Researcher: The target is a putative host cell surface-exposed lipoprotein with an Ltp-like HTH region, from Oceanobacillus, possibly just one domain of it.

Target sequence: MSVSQENAIRQAESYLDFSAFSKSGLIEQLEYEGFSKEDATFAVENIEVDWRAQAVLHAESYLDFSGFSRSGLIDQLLYEGHSEADANYAAEQVGL

Starting nanobody, numbered sequentially rather than by an antibody scheme: EVQLVESGGGLVQAGGSLRLSCVASGIHSKLYRTAWYRQPPGNERDWVATIRGEKTNYADSVKGRFTVSRDNAKNTLYLQMNSLEPEDTATYYCWDFTHSIWGQGTLVTVSS

Backbone model:
């Protein structure tokens, strides 16, 4: 494992400590930080993440700061890159 | 440490325009997943818009009137507000999802 791959993993874990992400969203965040697509993808695929649980955390974060209708919340979660199944699951888990 | 500072608020007549700025500073402070929220006086905070990379999403109440954009060279998020209405009166906050931080807010007052 290269130094670049190790750094990408550490950055991915650091981001997850502060915020919820979809899988594609975390890869994009790492690319934006300056990691190659290859290293960002490697990092996200080499950490263990429950993406369905991430969708729930993401929904909770949105609801902490604003009200949303069920359809509005699902639309936002889909926009963030969560699957339709996970977005619907998350909406149900937060009571919408 | 990452810090966000909003600016550009003020008093404007209905139908007018304002552009708000949110400047980020600090190590690893690049704005990628950010949002604008607003809090009308005496009311709950409302989501306004989100930008993730080049992808944007807007609340129905501002769609077509507000545009969010980002200038990567200045590490600045913008909110262009057109066709302002008195109901847009609020303190506007930027939020960075990546670092879970708020700016201090900038007040926008729209008079009829």
């Amino acid at each position: 494992m290269s130094v670049s791959q190790e750094n990408a993993i550490r950055q991915a874990e650091s981001y997850l400590d502060f915020s919820a992400f979809s899988k594609s969203g975390l890869i994009e965040q790492l690319e934006y930080e300056g990691f190659s697509k290859e290293d960002a993808t490697f990092a996200v695929e080499n950490i263990e993440v429950d993406w369905r649980a991430q969708a729930v955390l993401h929904a909770e974060s949105y609801l902490d700061f604003s009200g949303f209708s069920r359809s509005g919340l699902i639309d936002q979660l889909l926009y963030e890159g969560h699957s339709e199944a996970d977005a619907n699951y998350a909406a149900e888990q937060v009571g919408l | 440490e990452v810090q966000l500072v909003e600016s550009g608020g003020g008093l404007v007549q209905a139908g007018g325009s304002l552009r708000l700025s949110c400047v980020a500073s600090g190590i690893h402070s690049k704005l990628y997943r950010t949002a604008w929220y607003r809090q009308p006086p005496g009311n709950e905070r409302d989501w306004v818009a989100t930008i993730r990379g080049e992808k944007t999403n807007y609340a129905d109440s501002v769609k077509g009137r507000f545009t969010v954009s980002r200038d990567n060279a200045k590490n600045t998020l913008y909110l262009q507000m057109n066709s302002l209405e008195p109901e847009d009166t609020a303190t506007y906050y930027c939020w960075d999802f990546t670092h879970s931080i708020w700016g201090q807010g900038t007040l926008v007052t729209v008079s009829s």

Every structure and outcome here is a computed prediction, not a measurement.

Could changing the binder's arginine 33 to histidine cost it some grip? This CDR1 residue hydrogen-bonds to the target's Ser19, His58 and Ala20 backbone, rests against Phe21 and forms a salt bridge with Glu80.

Modeller: No, the predicted grip tightens greatly, and this variant becomes the incumbent. His33 keeps only a hydrogen bond to the target's Glu80, while the binder's Thr50 gains one to the target's Tyr62. A compact ring may fit where a long, charged side chain was awkward despite its many contacts.

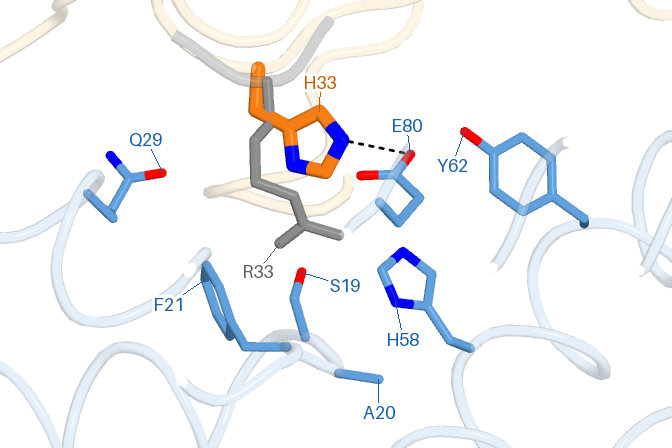
Arginine 33 to histidine near the target's Ser19, His58 and Glu80, with the old side chain gray, the new one orange and target residues blue. In every panel, a dashed line is a polar contact in that particular model; some don't hold up in repeat predictions, and the text doesn't count them.

Researcher: In CDR3, the backbone of Phe97 hydrogen-bonds to the target's Ser19. What's the likely effect of phenylalanine 97 to tryptophan?

Modeller: Likely a loss in binding, so Phe97 stays. Tryptophan keeps that bond and lies against the target's His58, Ser61, Tyr62 and Phe65, but the binder's Thr50, Arg52 and Asn57 each lose a hydrogen bond. The larger ring may be accommodated at their expense.

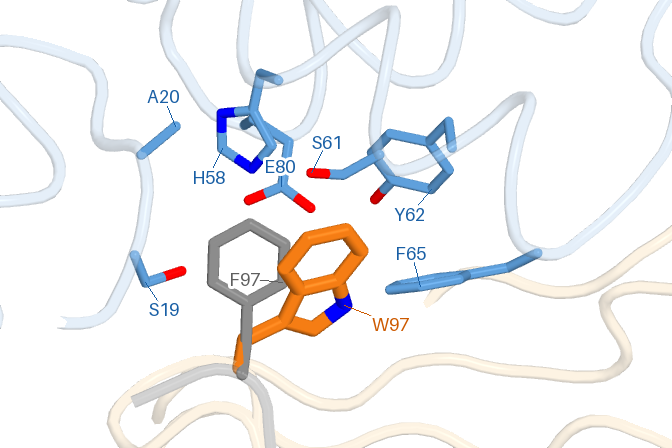
Phenylalanine 97 to tryptophan, with the target's His58, Ser61, Tyr62 and Phe65.

Researcher: Arg52 in CDR2 forms salt bridges with the target's Glu28 and Glu80 and bonds to the backbone of Tyr79 and Glu80. Ser100 in CDR3 bonds to the backbone of the target's Phe18. Should arginine 52 to tyrosine with serine 100 to glycine bind worse than the incumbent?

Modeller: Yes, far worse in the predictions, and neither is kept. No reliable bound arrangement emerges. Removing a positive charge from between two glutamates is a plausible cause, though the pair does not separate the replacements.

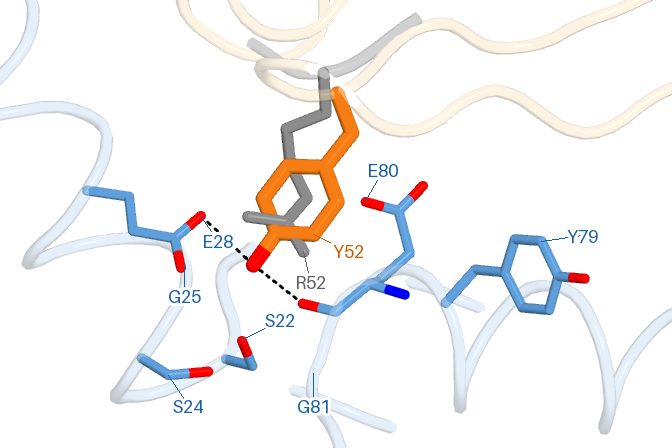
Arginine 52 to tyrosine, with the target's Glu28, Tyr79 and Glu80.

Researcher: Also in CDR2, Ile51 only grazes the target's Tyr79, while Asn57 rests on it and hydrogen-bonds to Asp75 and Gln76. Do isoleucine 51 to leucine and asparagine 57 to aspartate make a better or a worse binder?

Modeller: A much worse one, as modelled, so both are dropped. The binder shifts, neither new residue holds a steady contact, and its His33 trades the target's Glu80 for Tyr79. Aspartate may be repelled by the target's Asp75, but the leucine could contribute too.

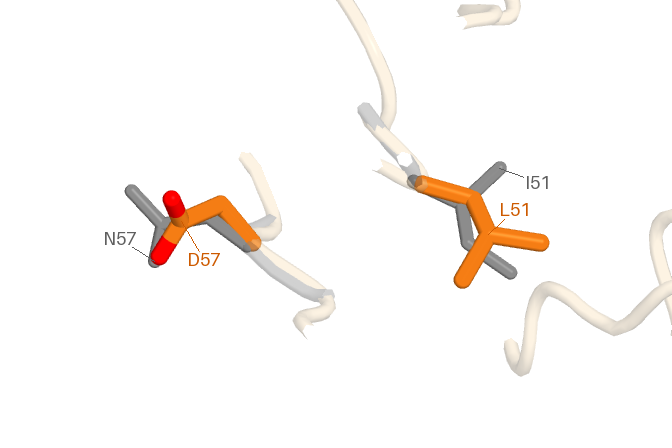
Asparagine 57 to aspartate and isoleucine 51 to leucine, with the old binder laid onto the new pose and no target residue near enough to draw.

Researcher: The binder's Tyr32, in CDR1, sits against the target's Gln29 and the target's own Tyr32. Does tyrosine 32 to methionine compromise binding?

Modeller: No, it is predicted to match the incumbent, which stays. Methionine covers the same two target residues plus Glu28, although the binder's Leu31 loses a backbone bond. This position seems to need nonpolar contact more than a ring or hydroxyl.

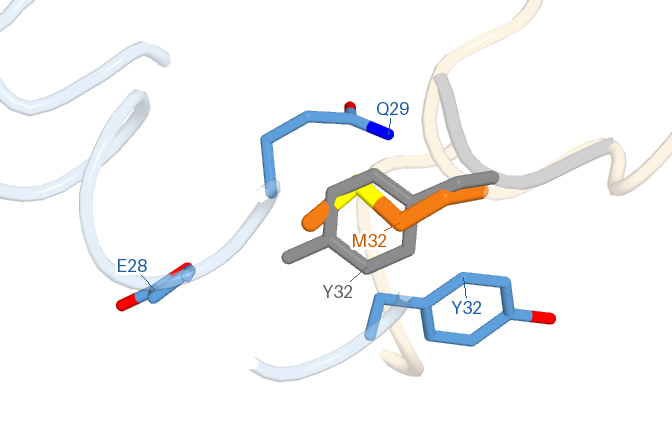
Tyrosine 32 to methionine, with the target's Glu28, Gln29 and Tyr32.

Researcher: True or false: arginine 52 to leucine alone, at the residue bridging the target's Glu28 and Glu80, makes the variant bind less tightly.

Modeller: True, it is expected to bind far less tightly, with no dependable pose, so Arg52 stays. Leucine offers neither charge nor side-chain hydrogen bonds, which this acidic patch probably needs. That fits the tyrosine variant as well.

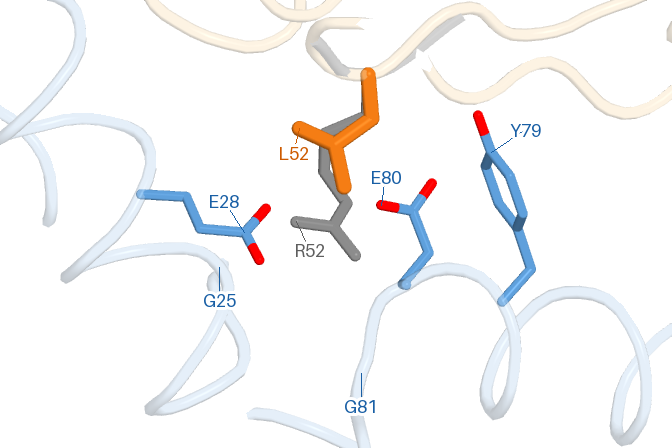
Arginine 52 to leucine, with the target's Glu28, Tyr79 and Glu80.

Researcher: The binder's Tyr32 still contacts the target's Gln29 and Tyr32. Thr50 in CDR2 hydrogen-bonds to the target's Tyr62 and Gln76, and meets Tyr79 through packing and a backbone bond. Could tyrosine 32 to leucine with threonine 50 to serine cost some grip?

Modeller: Yes, the computed grip loosens sharply, and the pair is discarded. There is no trustworthy complex to explain it. Serine keeps the hydroxyl but lacks threonine's methyl, and leucine branches where methionine is flexible; either could matter.

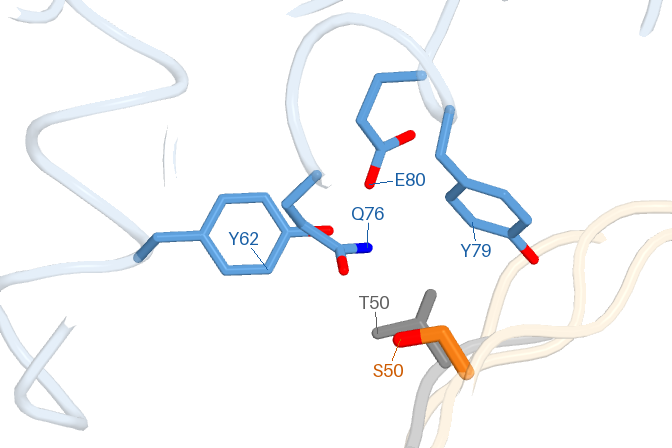
Threonine 50 to serine, with the target's Tyr62, Gln76 and Tyr79.

Researcher: In CDR1, Lys30 leans on the target's Tyr32, and the binder's Tyr32 on that residue and Gln29. What's the likely effect of lysine 30 to serine with tyrosine 32 to phenylalanine?

Modeller: Likely a gain in binding, and both enter the incumbent. Ser30 only brushes the target, while Phe32 covers the target's Glu28, Gln29 and Tyr32. Methionine made those same contacts without a predicted gain, so they don't explain the result, and neither replacement can take the credit alone.

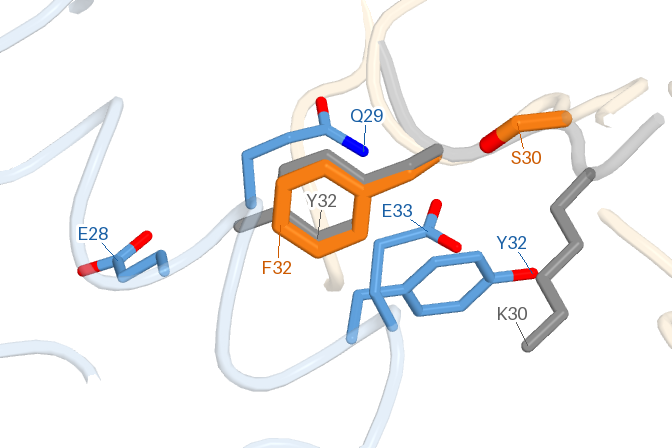
Tyrosine 32 to phenylalanine and lysine 30 to serine, with the target's Glu28, Gln29, Tyr32 and Glu33.

Researcher: The binder's His33 hydrogen-bonds to the target's Glu80. In this new background, should histidine 33 to arginine bind worse than the incumbent?

Modeller: Yes, it is predicted to be far worse, so histidine stays. Arginine again reaches the target's Ser19, Ala20, Phe21 and His58, but has no bond to Glu80. The binder's Trp47 and Thr50 lose the target's Tyr62, and its Asn57 loses Asp75. The long side chain appears to unsettle its neighbours.

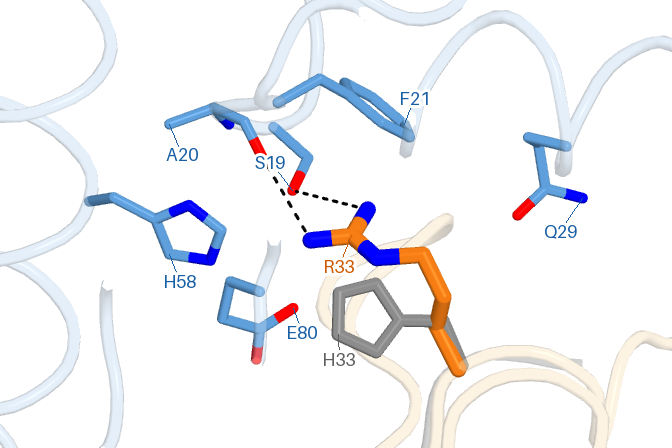
Histidine 33 to arginine, with the target's Ser19, Phe21, His58 and Glu80.

Researcher: His99 in CDR3 makes only glancing contact with the target's Tyr15 and Phe18. Does histidine 99 to arginine give a better or a worse binder?

Modeller: Neither; modelled binding stays comparable, and His99 remains. Arginine just skims the target's Phe18, and the binder's Thr98 stops packing against the target's Gln29. At the edge of the interface, the added charge probably has little to act on.

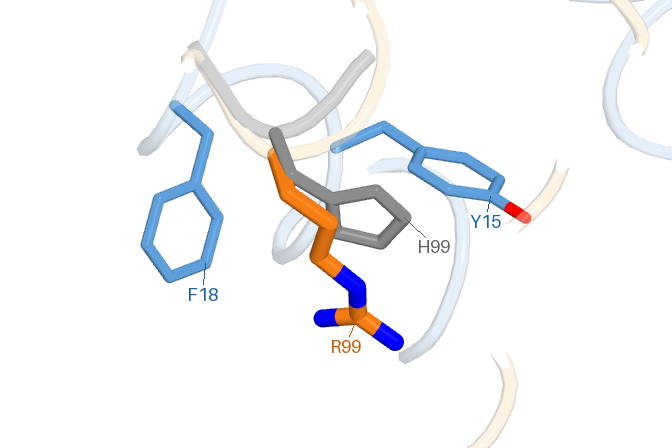
Histidine 99 to arginine, with the target's Tyr15 and Phe18.

Researcher: The binder's Thr50 hydrogen-bonds to the target's Tyr62, and both rests on Tyr79 and bonds to it through the backbone. Does threonine 50 to isoleucine compromise binding?

Modeller: Yes, severely in the predictions, so threonine stays. Isoleucine still touches the target's Tyr79 but makes neither bond. The binder's framework residues Tyr37 and Trp47 lose the target's Ser66, and new bonds elsewhere do not compensate. The site may be too tight and polar for a larger hydrocarbon side chain.

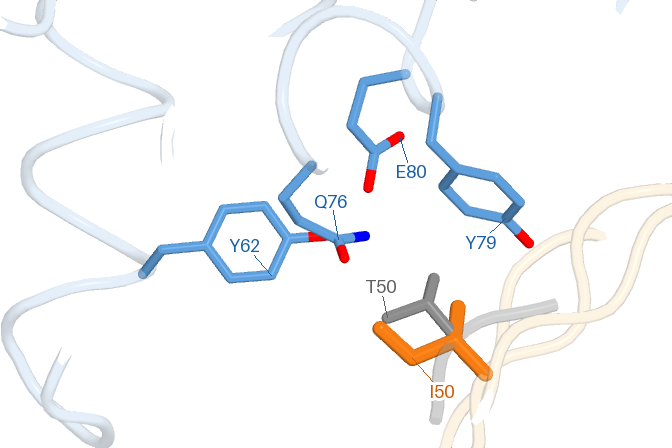
Threonine 50 to isoleucine, with the target's Tyr62, Gln76 and Tyr79.

Researcher: Now pair threonine 50 to isoleucine, at that same Tyr62 and Tyr79 site on the target, with serine 100 to lysine, where serine bonds to the backbone of the target's Phe18. True or false: this variant binds less tightly.

Modeller: True, it is expected to bind far less tightly, and neither is kept. No convincing pose is found. Isoleucine was damaging alone, so the lysine evidently offers no rescue, though its own effect is unknown.

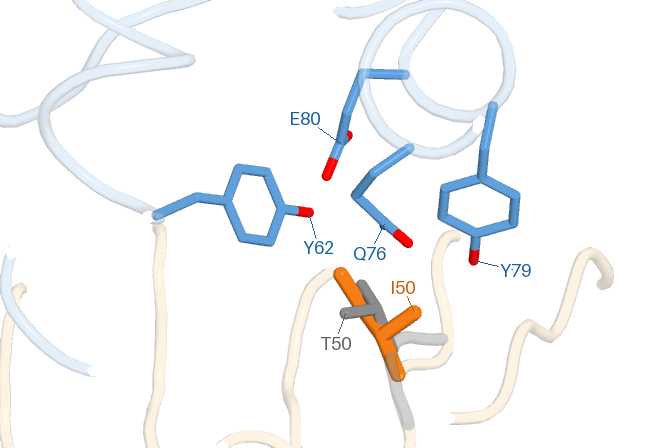
Threonine 50 to isoleucine from the paired variant, with the target's Tyr62, Gln76 and Tyr79.

Researcher: The binder's Phe97 now lies against the target's Tyr62, with its backbone bonded to Ser19. Could phenylalanine 97 to histidine cost some grip?

Modeller: No, the predicted grip tightens, giving a new incumbent. His97 keeps the backbone bond, nestles against the target's Ser19, Phe21 and His58, and hydrogen-bonds to the backbone of Ala20. A small polar ring can probably use this site in a way that phenylalanine and tryptophan do not. The binder's Trp47 and Thr50 lose the target's Tyr62, so those contacts look dispensable.

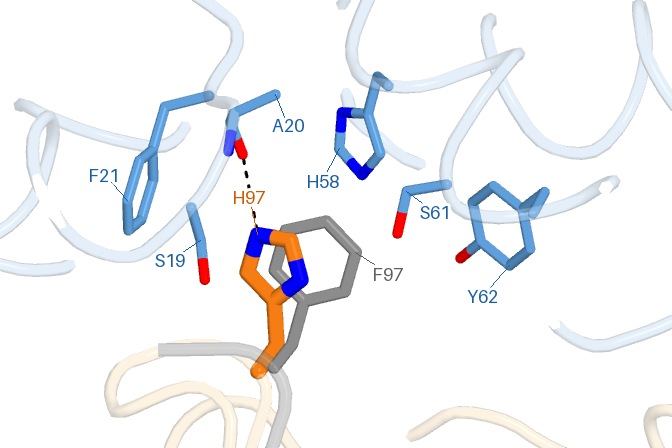
Phenylalanine 97 to histidine, with the target's Ser19, Ala20, Phe21 and His58.

Researcher: Thr56 in CDR2 hardly touches the target's Tyr79, and His97 occupies that site running from the target's Ser19 to Phe21. What's the likely effect of threonine 56 to methionine with histidine 97 to phenylalanine?

Modeller: Likely a loss in binding, so the incumbent stands. Met56 remains peripheral, while Phe97 returns to the target's Tyr62 and gives up the bond to Ala20. Since this reverses the previous replacement, position 97 is the probable cause.

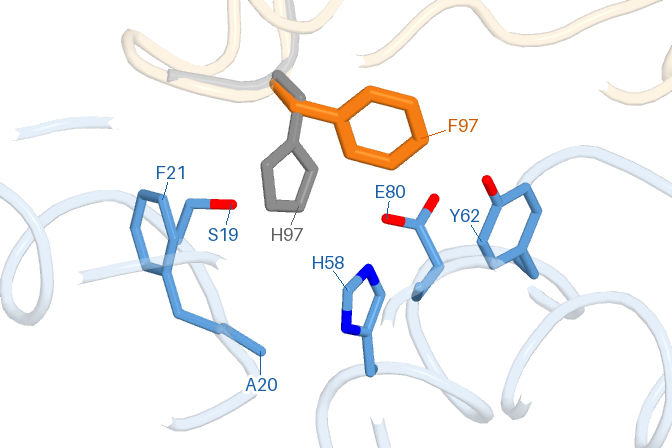
Histidine 97 to phenylalanine, with the target's Ser19, Ala20, Phe21 and Tyr62.

Researcher: The binder's Arg52 spans the target's Glu28 and Glu80, and His97 bonds to the target's Ser19 and Ala20. Should arginine 52 to lysine with histidine 97 to leucine bind worse than the incumbent?

Modeller: Yes, far worse as computed, and both are dropped. Lys52 keeps the salt bridge to the target's Glu80 but not Glu28, which the binder's Lys55 also loses. Leu97 lies on the target's Tyr62 without bonding to Ala20. Arginine's broad head may be needed to span both glutamates, but either replacement could be responsible.

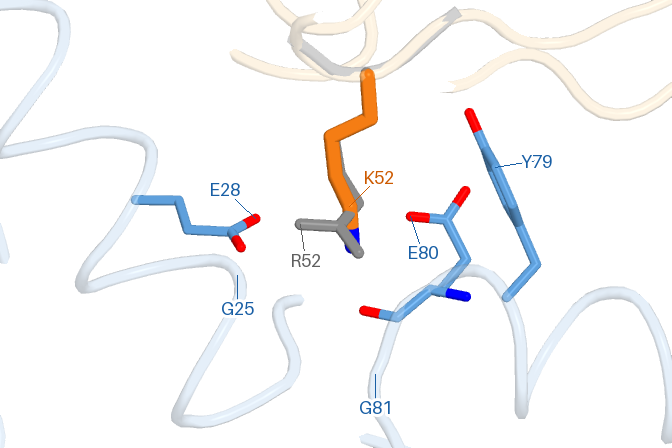
Arginine 52 to lysine, with the target's Glu28, Tyr79 and Glu80.

Researcher: The binder's Ser30 lightly brushes the target's Gln29, Tyr32 and Glu33. Does serine 30 to threonine make a better or a worse binder?

Modeller: Neither; predicted binding is comparable, so serine stays. Threonine settles against the target's Tyr32, but an extra methyl at the rim seems to add little.

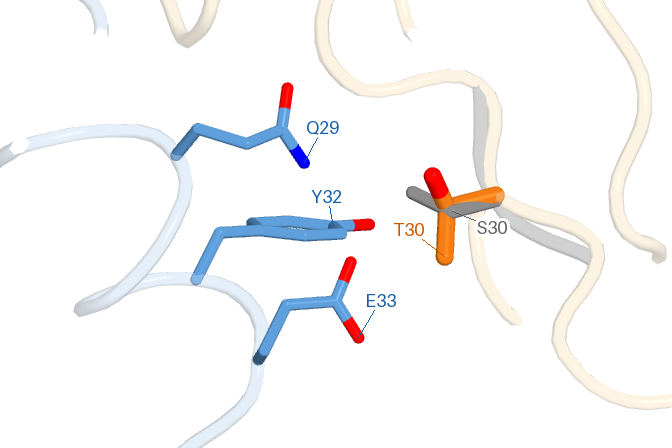
Serine 30 to threonine, with the target's Gln29, Tyr32 and Glu33.

Researcher: The binder's Asn57 hydrogen-bonds to the target's Asp75 and Gln76 and rests on Tyr79. Does asparagine 57 to tyrosine compromise binding?

Modeller: Yes, heavily in the model, so asparagine stays. Tyrosine keeps only the contact with the target's Tyr79. In the binder's framework, Arg45 loses the target's Phe65 and Tyr37 loses Ser66. The rigid ring probably forfeits the polar bonds and disturbs how the binder sits.

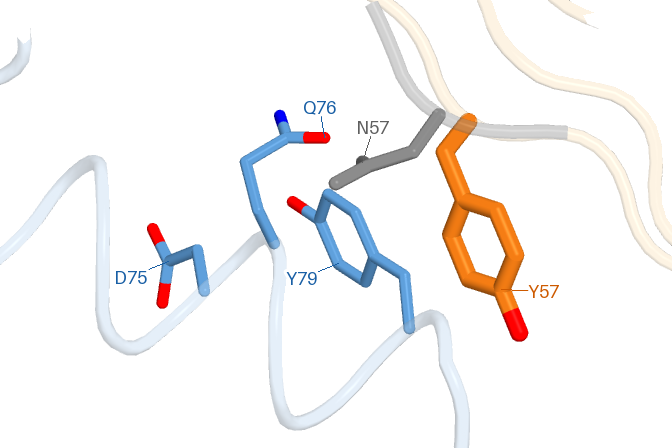
Asparagine 57 to tyrosine, with the target's Asp75, Gln76 and Tyr79.

Researcher: The binder's His33 bonds to the target's Glu80, and His99 skims the target's Tyr15 and Phe18. True or false: histidine 33 to arginine with histidine 99 to arginine binds less tightly.

Modeller: True, much less tightly by prediction, and neither is kept. Arg33 forms a salt bridge with the target's Glu80 and Arg99 with Glu33, but the binder's Arg52 loses its bridge to Glu80 and Lys55 its bridge to Glu28. Arg33 may be competing with them. It is the likelier cause, having been harmful alone where Arg99 was neutral.

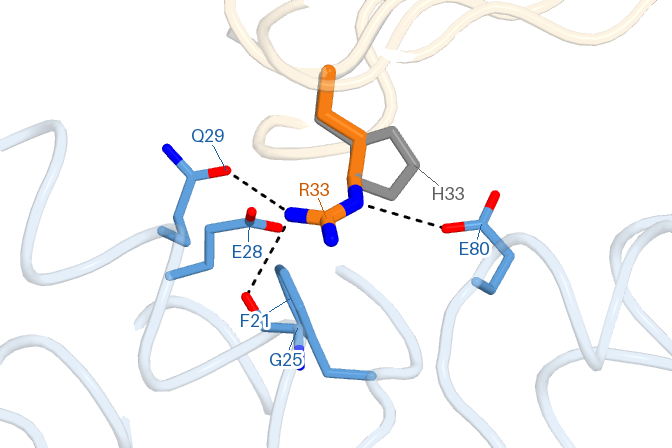
Histidine 33 to arginine from the paired variant, with the target's Gly25, Glu28 and Glu80.

Researcher: Could asparagine 57 to lysine, at the residue touching the target's Asp75, Gln76 and Tyr79, cost some grip?

Modeller: No, the predicted grip stays about as before, and Asn57 remains. Lysine lies along all three and keeps the hydrogen bond to Gln76, although the binder's Thr50 and Lys55 lose some bonds. Unlike aspartate or tyrosine, a flexible, positive hydrogen-bond donor seems compatible with this spot.

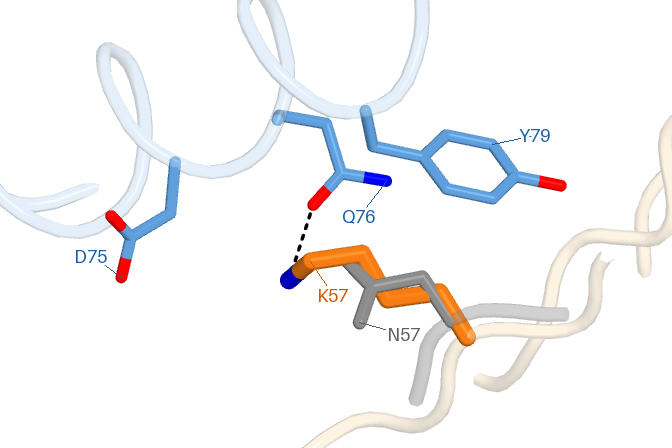
Asparagine 57 to lysine, with the target's Asp75, Gln76 and Tyr79.

Researcher: Which design is best overall?

Modeller: The one carrying lysine 30 to serine, tyrosine 32 to phenylalanine, arginine 33 to histidine and phenylalanine 97 to histidine. It is predicted to bind far better than the start, with a confidently modelled interface.

Its sequence: EVQLVESGGGLVQAGGSLRLSCVASGIHSSLFHTAWYRQPPGNERDWVATIRGEKTNYADSVKGRFTVSRDNAKNTLYLQMNSLEPEDTATYYCWDHTHSIWGQGTLVTVSS

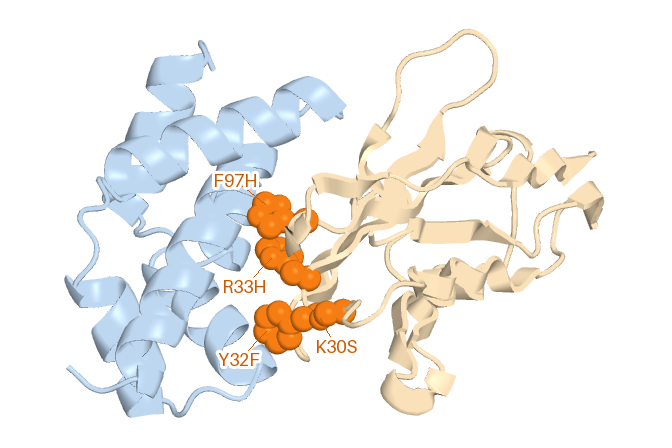
The whole final complex, with the target pale blue, the binder pale orange and side chains that differ from the start as orange spheres.

Researcher: What does this target want from a binder?

Modeller: The predictions favor arginine at binder position 52, spanning the target's Glu28 and Glu80, with Lys55 also pairing with Glu28. They favor compact polar rings at two positions: His33 bonding to the target's Glu80, and His97 beside the target's Ser19, Ala20 and Phe21. Around the target's Gln76 and Tyr79, they favor threonine at 50 and asparagine or lysine at 57.

Position 32 suits a nonpolar surface against the target's Gln29 and Tyr32, with phenylalanine alongside Ser30 the best combination seen. The binder's Tyr37, Arg45, Trp47, Trp95 and Trp102 cover the target's Phe65, Ser66 and Phe68, though none was varied. Positions 30 and 99 look tolerant.

The predictions argue against arginine at 33, an uncharged residue at 52, isoleucine at 50, tyrosine or possibly aspartate at 57, and large nonpolar rings at 97. They favor side chains that fit without displacing their neighbours' bonds over those that simply touch more of the target.